Client: The target is a DUF3757 domain-containing protein from Pseudomonadota, with this sequence: MRRGRTLTFLFLAAACLAGMPARAADEDEAPEWSCVPGRYQLIGRHPDSPTTYAGTARIERVGRQLRLTRVVGGRKSQVFGVVRRADPGEAWVLHFKWGDKQPMEMVCVIGTDLDNYARLTCHWGKAGNPHAQPGMEAYFAQEPWDPVKP

The starting minibinder is: QNYEFSMKELINLLEMVVEQQLKKASKSSSSSSKKRFEKILKKLKKLKKTSSPKTDIELFQIFQELFKEIQ

The predicted pose of the binder on its target:
């Protein structure tokens, strides 16, 4: 291990190259990292329900993750997510996961409004268990991002 | 997996939000809030009928107007 270059080759082979390089490449190849952090206003609807809500949010880069802080109905929550490909060769999405006993997830498509305002459109609900009507959230950036100075 | 939802679906979500805010404003007897939410709802219904390259611009403006009223 601490004997230099030979161990480096063994770690490369033993570390399952497909896992590490693919994840690093996906994060490095996601220019949407520069347009997503910021403050948002949000609206939403619960899964399988007509109940809607509105609130605010902030998205921040924290290492290799995004931290989403939401304020809805006066309640603050934080969840973590990543930028990933939806499918190989498909668009970049944000994927947030939370909940212990009832795993939850939200996947957001990244878009822009006029003048470089990010817009996120998301479906959410119980992980691995399709809803008849998934939850919906839409996030509208409060400030534009600058494509020249990311 | 298909995570996309359409512009029409987004406008419908906004309409649902505005309708629920309008219901609250009617119960509180706030006539000025009621009028403003009714105006926003009318704009959303008109936007849903329109197929235009400027739909994103108009939606963004309506959304900003909505959030001033909710705050």
């Amino acid at each position: 291990m601490r004997r230099g270059r030979t161990l480096t080759f063994l770690f490369l082979a033993a570390a399952c190259l497909a896992g590490m390089p693919a994840r690093a490449a996906d994060e490095d190849e996601a220019p949407e990292w520069s347009c997503v952090p910021g403050r948002y206003q949000l609206i939403g609807r619960h899964p399988d329900s007509p109940t809607t809500y509105a609130g605010t949010a902030r998205i921040e880069r924290v290492g290799r993750q995004l931290r989403l802080t939401r304020v809805v109905g006066g309640r603050k929550s934080q969840v973590f997510g990543v930028v990933r490909r939806a499918d190989p060769g498909e668009a970049w999405v944000l994927h947030f996961k939370w909940g212990d006993k009832q795993p939850m997830e939200m996947v957001c498509v990244i878009g822009t409004d006029l003048d470089n305002y990010a817009r996120l459109t998301c479906h959410w609900g119980k992980a691995g268990n399709p809803h008849a009507q998934p939850g919906m959230e839409a996030y509208f950036a409060q400030e534009p991002w600058d494509p020249v100075k990311p | 997996q298909n995570y996309e939802f359409s512009m029409k679906e987004l406008i419908n979500l906004l309409e649902m939000v505005v309708e629920q805010q309008l219901k609250k404003a009617s119960k509180s007897s706030s006539s000025s809030s009621k009028k403003r939410f009714e105006k926003i709802l009318k704009k959303l219904k008109k936007l849903k009928k329109t197929s235009s390259p400027k739909t994103d611009i108009e939606l963004f403006q309506i959304f900003q107007e909505l959030f001033k009223e909710i705050q």

Consultant: All the structures and binding effects here are computed predictions, presumably reasonable guesses but not measurements.

Client: The first trial makes Asp56→Lys and Phe60→Arg in the binder's third helix. Asp56 forms a salt bridge with target Arg119 but lies near target Asp113, while Phe60 rests against Asp113 and Tyr117. Should this pair be avoided?

Consultant: No, it boosts predicted binding and becomes the current lead. Arg60 forms salt bridges with target Asp113 and Asp115 and lies against Tyr117 and Phe140. Lys56 touches target Arg119 despite their like charges. Extra positive charge probably suits this acidic patch, though the trial cannot separate the two mutations.

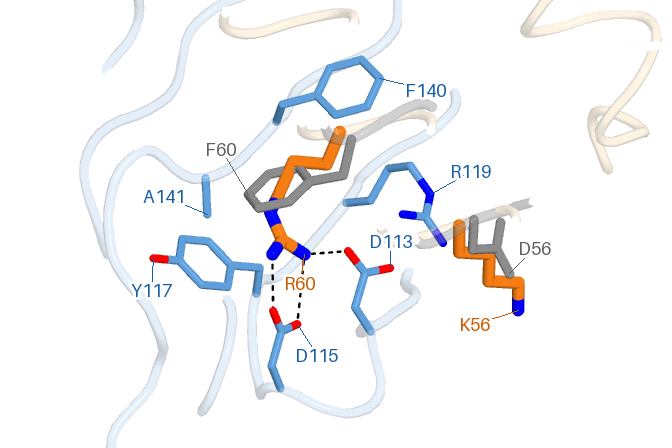
Asp56→Lys and Phe60→Arg near target Asp113, Asp115 and Arg119, with old side chains gray, new ones orange and target residues blue. Dashes in these pictures mark polar contacts in a single prediction; the text follows the consensus of the predictions, so the two can differ.

Client: Binder Met16, in the first helix, touches target Arg45, Pro50 and Thr52, and binder Ile57 touches target Asp113 and Asp115. Is binding worse or better with Met16→Glu and Ile57→Asn?

Consultant: Neither; it is predicted to be about the same, so the current lead stays. Glu16 trades its packing for a salt bridge to Arg45, and Asn57 only grazes the target. Binder Arg60 loses both salt bridges but gains a hydrogen bond to the backbone of target Ala141. The gains and losses may cancel.

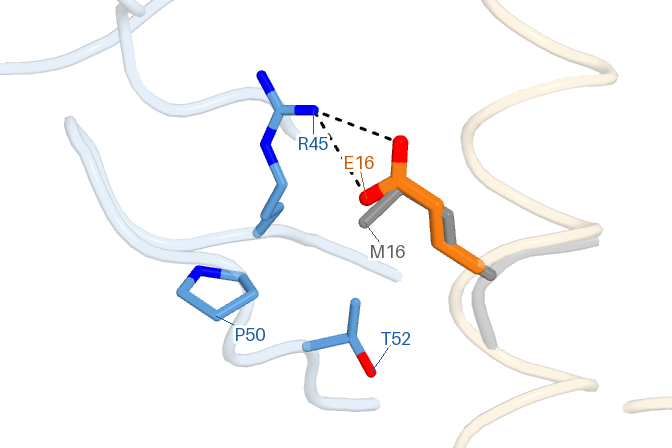
Met16→Glu beside target Arg45, Pro50 and Thr52.

Client: Glu4, in the binder's opening loop, just brushes target Val109 and His123. Is the Glu4→Asp variant predicted to be the better binder here?

Consultant: No, it is predicted comparable and is not kept. Asp4 brushes only His123, while neighboring Tyr3 swaps its backbone hydrogen bond to target His123 for a hydrogen bond to target Arg84. Shortening a lightly engaged side chain while keeping its charge probably changes little.

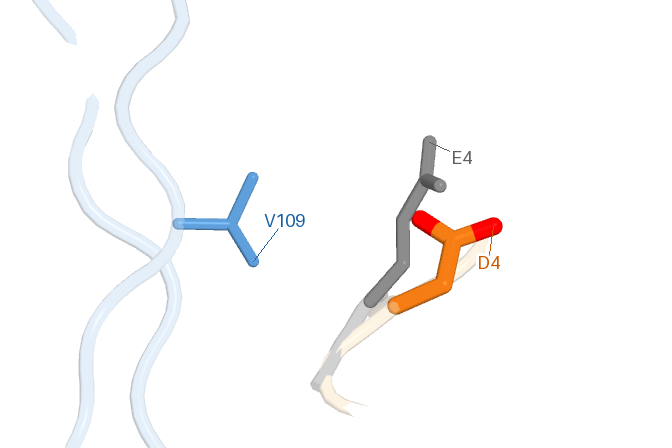
Glu4→Asp beside target Val109.

Client: Binder Phe5 lies against target Thr121, Cys122, His123 and Met136, and binder Arg60 pairs with the two target aspartates. Any binding penalty from Phe5→Met together with the reversal Arg60→Phe?

Consultant: None is predicted, and no bonus either, so the current lead stands. Met5 keeps those contacts except Cys122. Phe60 gives up the salt bridges and rests on target Asp113, Leu114 and Tyr117. From this trial alone, both mutations could be neutral, or one could offset the other.

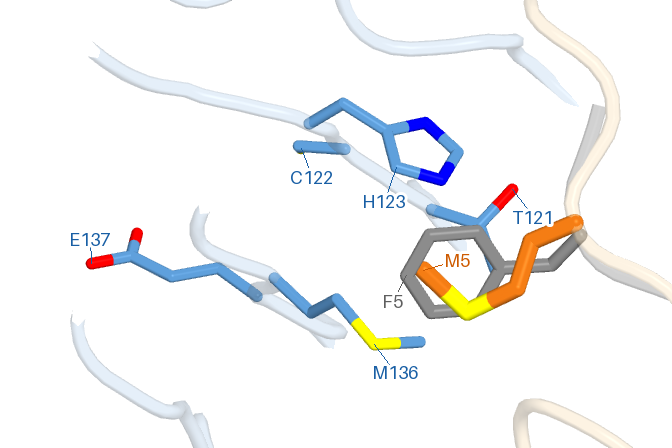
Phe5→Met among target Thr121, Cys122, His123 and Met136.

Client: Next come Phe5→Leu, at that same loop site, and Leu10→Arg, where the binder's first helix touches target Phe140. Might this variant be expected to bind more poorly?

Consultant: Yes, far poorer binding is expected, and it is dropped. Leu5 still touches target Thr121, His123 and Met136. Arg10 leaves Phe140, meets Thr121 and comes close to target Arg119. Replacing a hydrophobic contact with charge repulsion is a plausible cause, although Leu5 may share the blame.

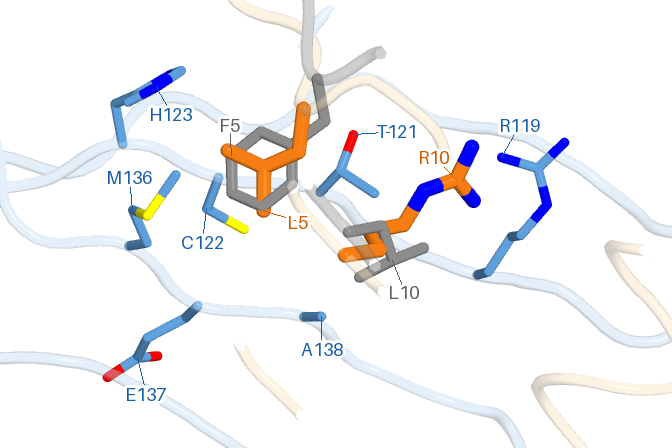
Phe5→Leu and Leu10→Arg near target Arg119, Thr121, His123 and Met136.

Client: Binder Asn2 makes only glancing contact with target His123, and Leu10 again starts against target Phe140. Should Asn2→Ser with Leu10→Phe be avoided?

Consultant: Yes, predicted binding drops sharply, so neither is kept. Ser2 has no lasting contact, and Phe10 touches target Ala138 and Phe140. Binder Tyr3 shifts from target Val107 to Val109 and loses its backbone hydrogen bond to His123. The larger ring may displace the opening loop, but the effect of Ser2 cannot be separated out.

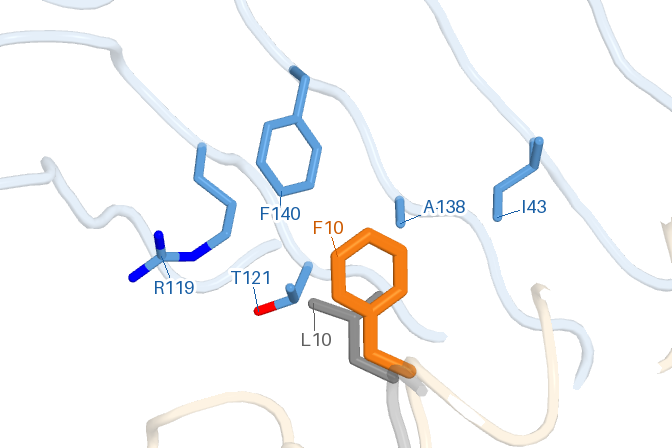
Leu10→Phe near target Ile43, Ala138 and Phe140.

Client: Gln20, in the binder's first helix, hydrogen-bonds to the backbone of target Pro50 and Thr52 and to the Thr52 side chain. Is binding worse or better with Gln20→Pro?

Consultant: Neither; modelled binding is essentially unchanged, and the current lead stays. Pro20 makes no stable contact, and proline usually strains a helix, so the contacts do not explain this tolerance. Perhaps those hydrogen bonds are worth little more than bonds to water.

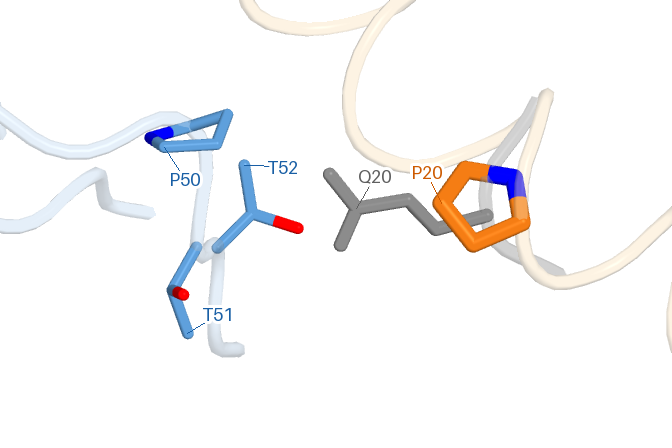
Gln20→Pro beside target Pro50, Thr51 and Thr52.

Client: Binder Tyr3 rests on target Ala86 and Val107 and has that backbone hydrogen bond to His123. Is the Tyr3→Phe variant predicted to be the better binder?

Consultant: No, it is predicted comparable, so Tyr3 stays. Phe3 still covers Ala86 and Val107, though the backbone bond goes, as does the contact between binder Phe5 and target Cys122. The ring seems to matter more than its hydroxyl.

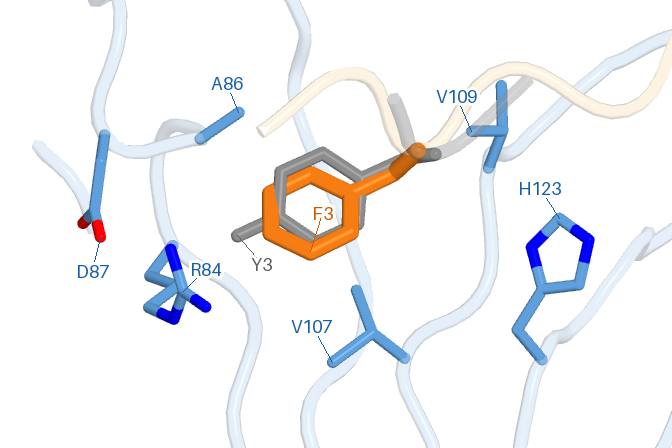
Tyr3→Phe near target Arg84, Ala86, Val107 and His123.

Client: Back to binder Phe5, against target Thr121, Cys122, His123 and Met136. Any binding penalty from Phe5→Met alone?

Consultant: None; it is a predicted bonus, and Met5 joins Lys56 and Arg60 in the current lead. It touches Thr121, His123 and Met136 with no new partner, so the contacts alone do not explain the gain. A flexible side chain may settle onto these strands more easily than a rigid ring. Since Met5 brings no gain when paired with Arg60→Phe, arginine appears to be the better residue at position 60.

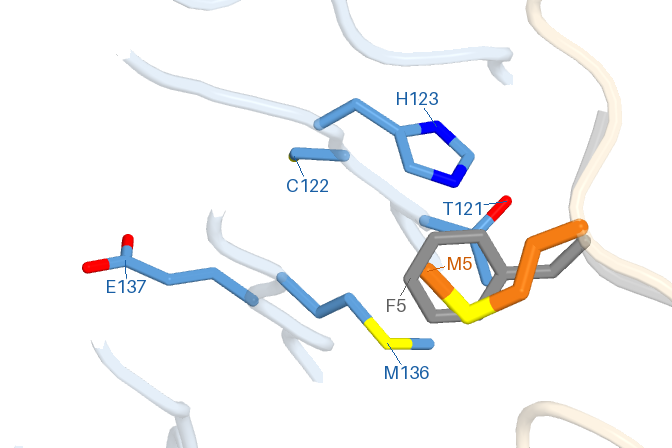
Phe5→Met beside target Thr121, His123 and Met136.

Client: Leu66, in the binder's third helix, has no consistent contact with the target. Might the Leu66→Phe variant be expected to bind more poorly?

Consultant: No; binding is expected to be similar, and the mutation is set aside. Phe66 skims target Ile43 and Ala54, while binder Phe67 gains target Ala54 and loses Thr56. Such light contact probably adds too little to matter.

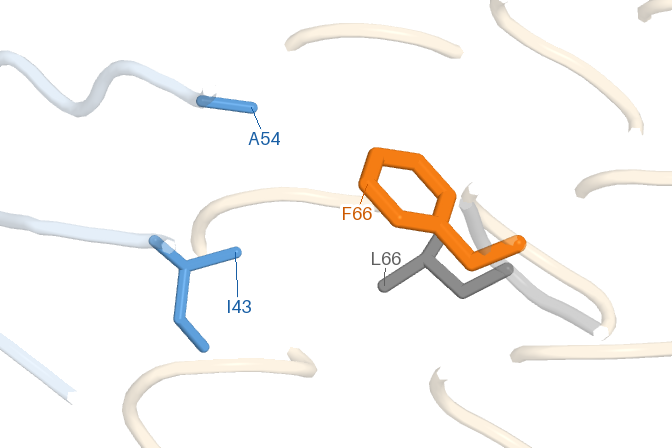
Leu66→Phe near target Ile43 and Ala54.

Client: In the current lead, Phe67 lies across target Gln41, Gly55 and Thr56. Should Phe67→Leu be avoided?

Consultant: Yes, computed binding drops, so Phe67 stays. Leu67 reaches only Gln41. Glycine leaves a strand's backbone exposed, and a short, branched leucine probably cannot cover that flat surface as a ring does.

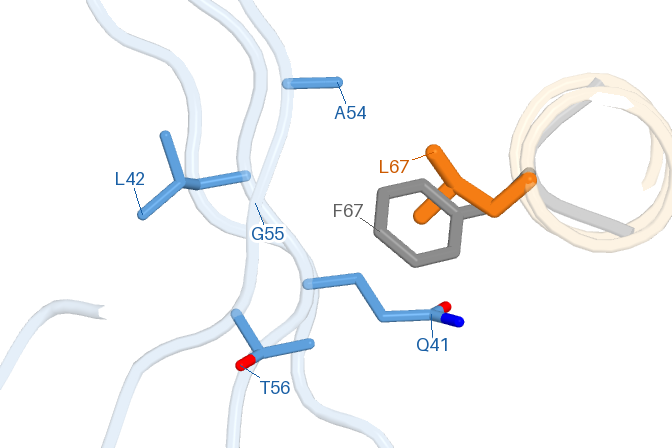
Phe67→Leu beside target Gln41, Gly55 and Thr56.

Client: Binder Gln20 still has its hydrogen bonds to target Pro50 and Thr52. Is binding worse or better with Gln20→Asp?

Consultant: Neither; the prediction is about level, and Gln20 remains. The shorter Asp20 keeps a hydrogen bond to Thr52 but loses those to the backbone. Together with the proline result, this suggests that the network contributes little.

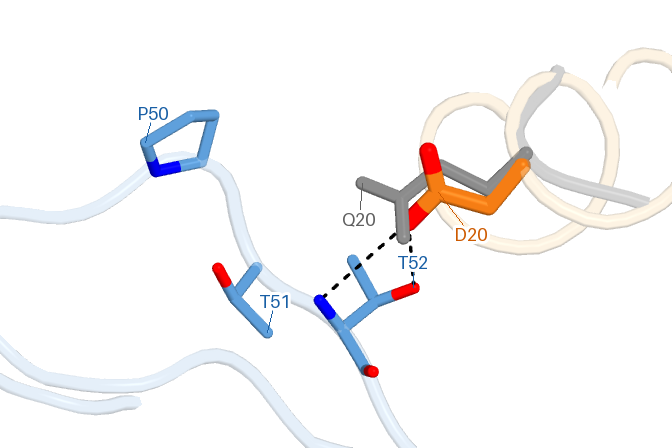
Gln20→Asp beside target Pro50, Thr51 and Thr52.

Client: Lys23, in the binder's first helix, has no regular partner on the target. Is the Lys23→Ala variant predicted to bind better?

Consultant: No, it is predicted comparable and is not carried forward. Ala23 does not engage the target either, so this position probably lies outside the interface.

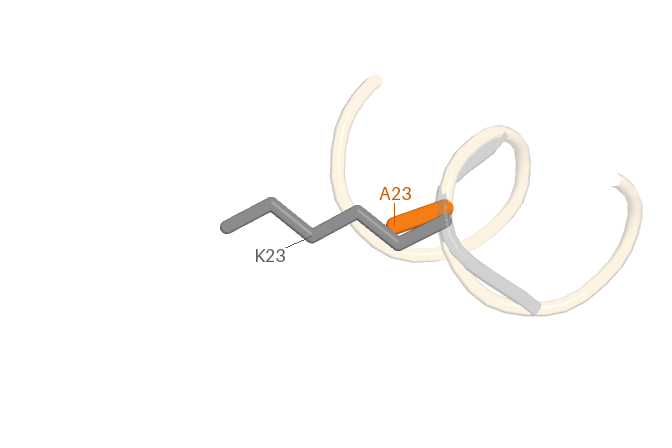
Lys23→Ala, with no target residue close enough to be drawn.

Client: Binder Phe63 touches target Gln41, Leu42, Ile43 and Phe140, and Phe67 spans Gln41, Gly55 and Thr56. Any binding penalty from Phe63→Val with Phe67→Met?

Consultant: None is predicted, and no bonus either; the current lead keeps both rings. Val63 retains only Phe140, and Met67 touches target Gln41 and Ala54. Methionine's longer reach may supply what leucine lacks at position 67, but the contacts do not explain why so much lost packing is tolerated.

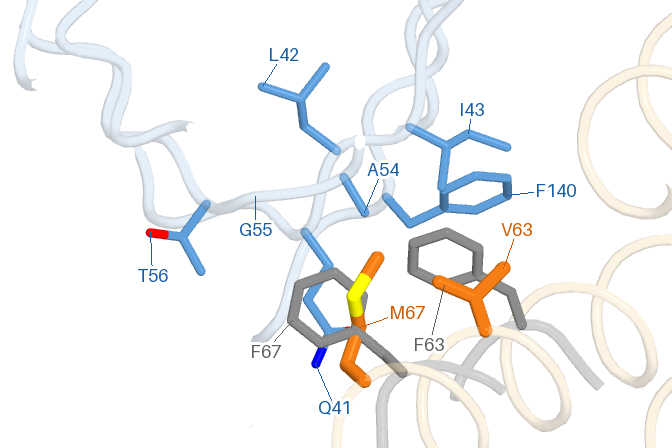
Phe63→Val and Phe67→Met near target Gln41, Ile43, Ala54 and Phe140.

Client: Binder Ile57 sits against target Asp113 and Asp115. Might the Ile57→Trp variant be expected to bind more poorly?

Consultant: No; similar binding is expected, and Ile57 stays. Trp57 rests on target Leu114 instead. As in the trial with Asn57, binder Arg60 exchanges its salt bridges for a hydrogen bond to the backbone of target Ala141. The arginine may therefore have more than one useful arrangement.

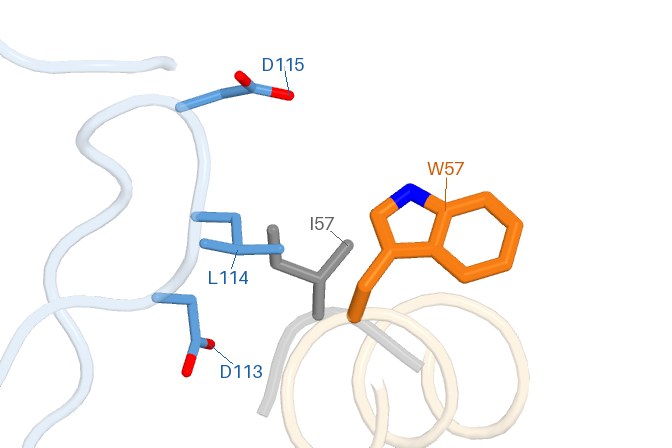
Ile57→Trp beside target Asp113, Leu114 and Asp115.

Client: Leu14, in the binder's first helix, leans on target Ile43. Should Leu14→Tyr be avoided?

Consultant: Yes, predicted binding falls, and Leu14 stays. Tyr14 keeps Ile43 and adds target Phe140, while binder Ile57 loses touch with target Asp113. A bulky ring with a polar tip may fit this hydrophobic patch poorly, even though it touches more of it.

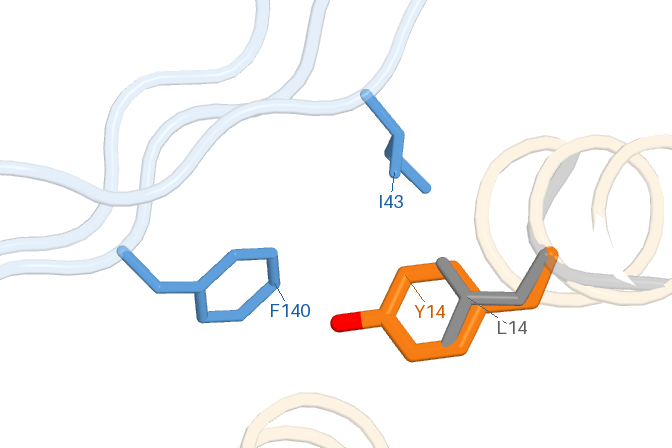
Leu14→Tyr beside target Ile43 and Phe140.

Client: Which design is best overall?

Consultant: The one carrying Phe5→Met, Asp56→Lys and Phe60→Arg. It is predicted to bind far better than the starting design, with a confidently modelled interface. Its sequence is: QNYEMSMKELINLLEMVVEQQLKKASKSSSSSSKKRFEKILKKLKKLKKTSSPKTKIELRQIFQELFKEIQ

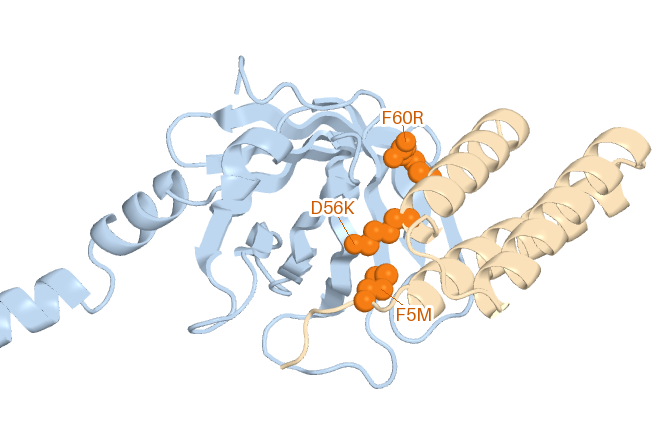
The whole final complex, with the target pale blue, the binder pale orange and the side chains that differ from the start as orange spheres.

Client: So what does this target want from a binder?

Consultant: The predictions favor hydrophobic cover over its strands and positive charge beside its Asp113 and Asp115. In the binder's opening loop, that means a ring at position 3, on target Ala86 and Val107, and methionine at 5, on Thr121, His123 and Met136. In the first helix, they favor leucines at 10 and 14, against target Phe140 and Ile43; binder Leu13 and Val17 also cover Ile43 but are untested. In the third helix, they favor arginine at 60, accompanied by a Lys56 whose own share is unknown, and a far-reaching hydrophobic side chain at 67, phenylalanine or possibly methionine.

Binder positions 4, 20, 23, 57 and 66 tolerate the mutations tried, as do 16 and 63 within pairs, without predicted gain. The predictions argue against leucine at 67 and tyrosine at 14. They most strongly disfavor the variants with arginine or phenylalanine at 10, although each of those carries a second mutation.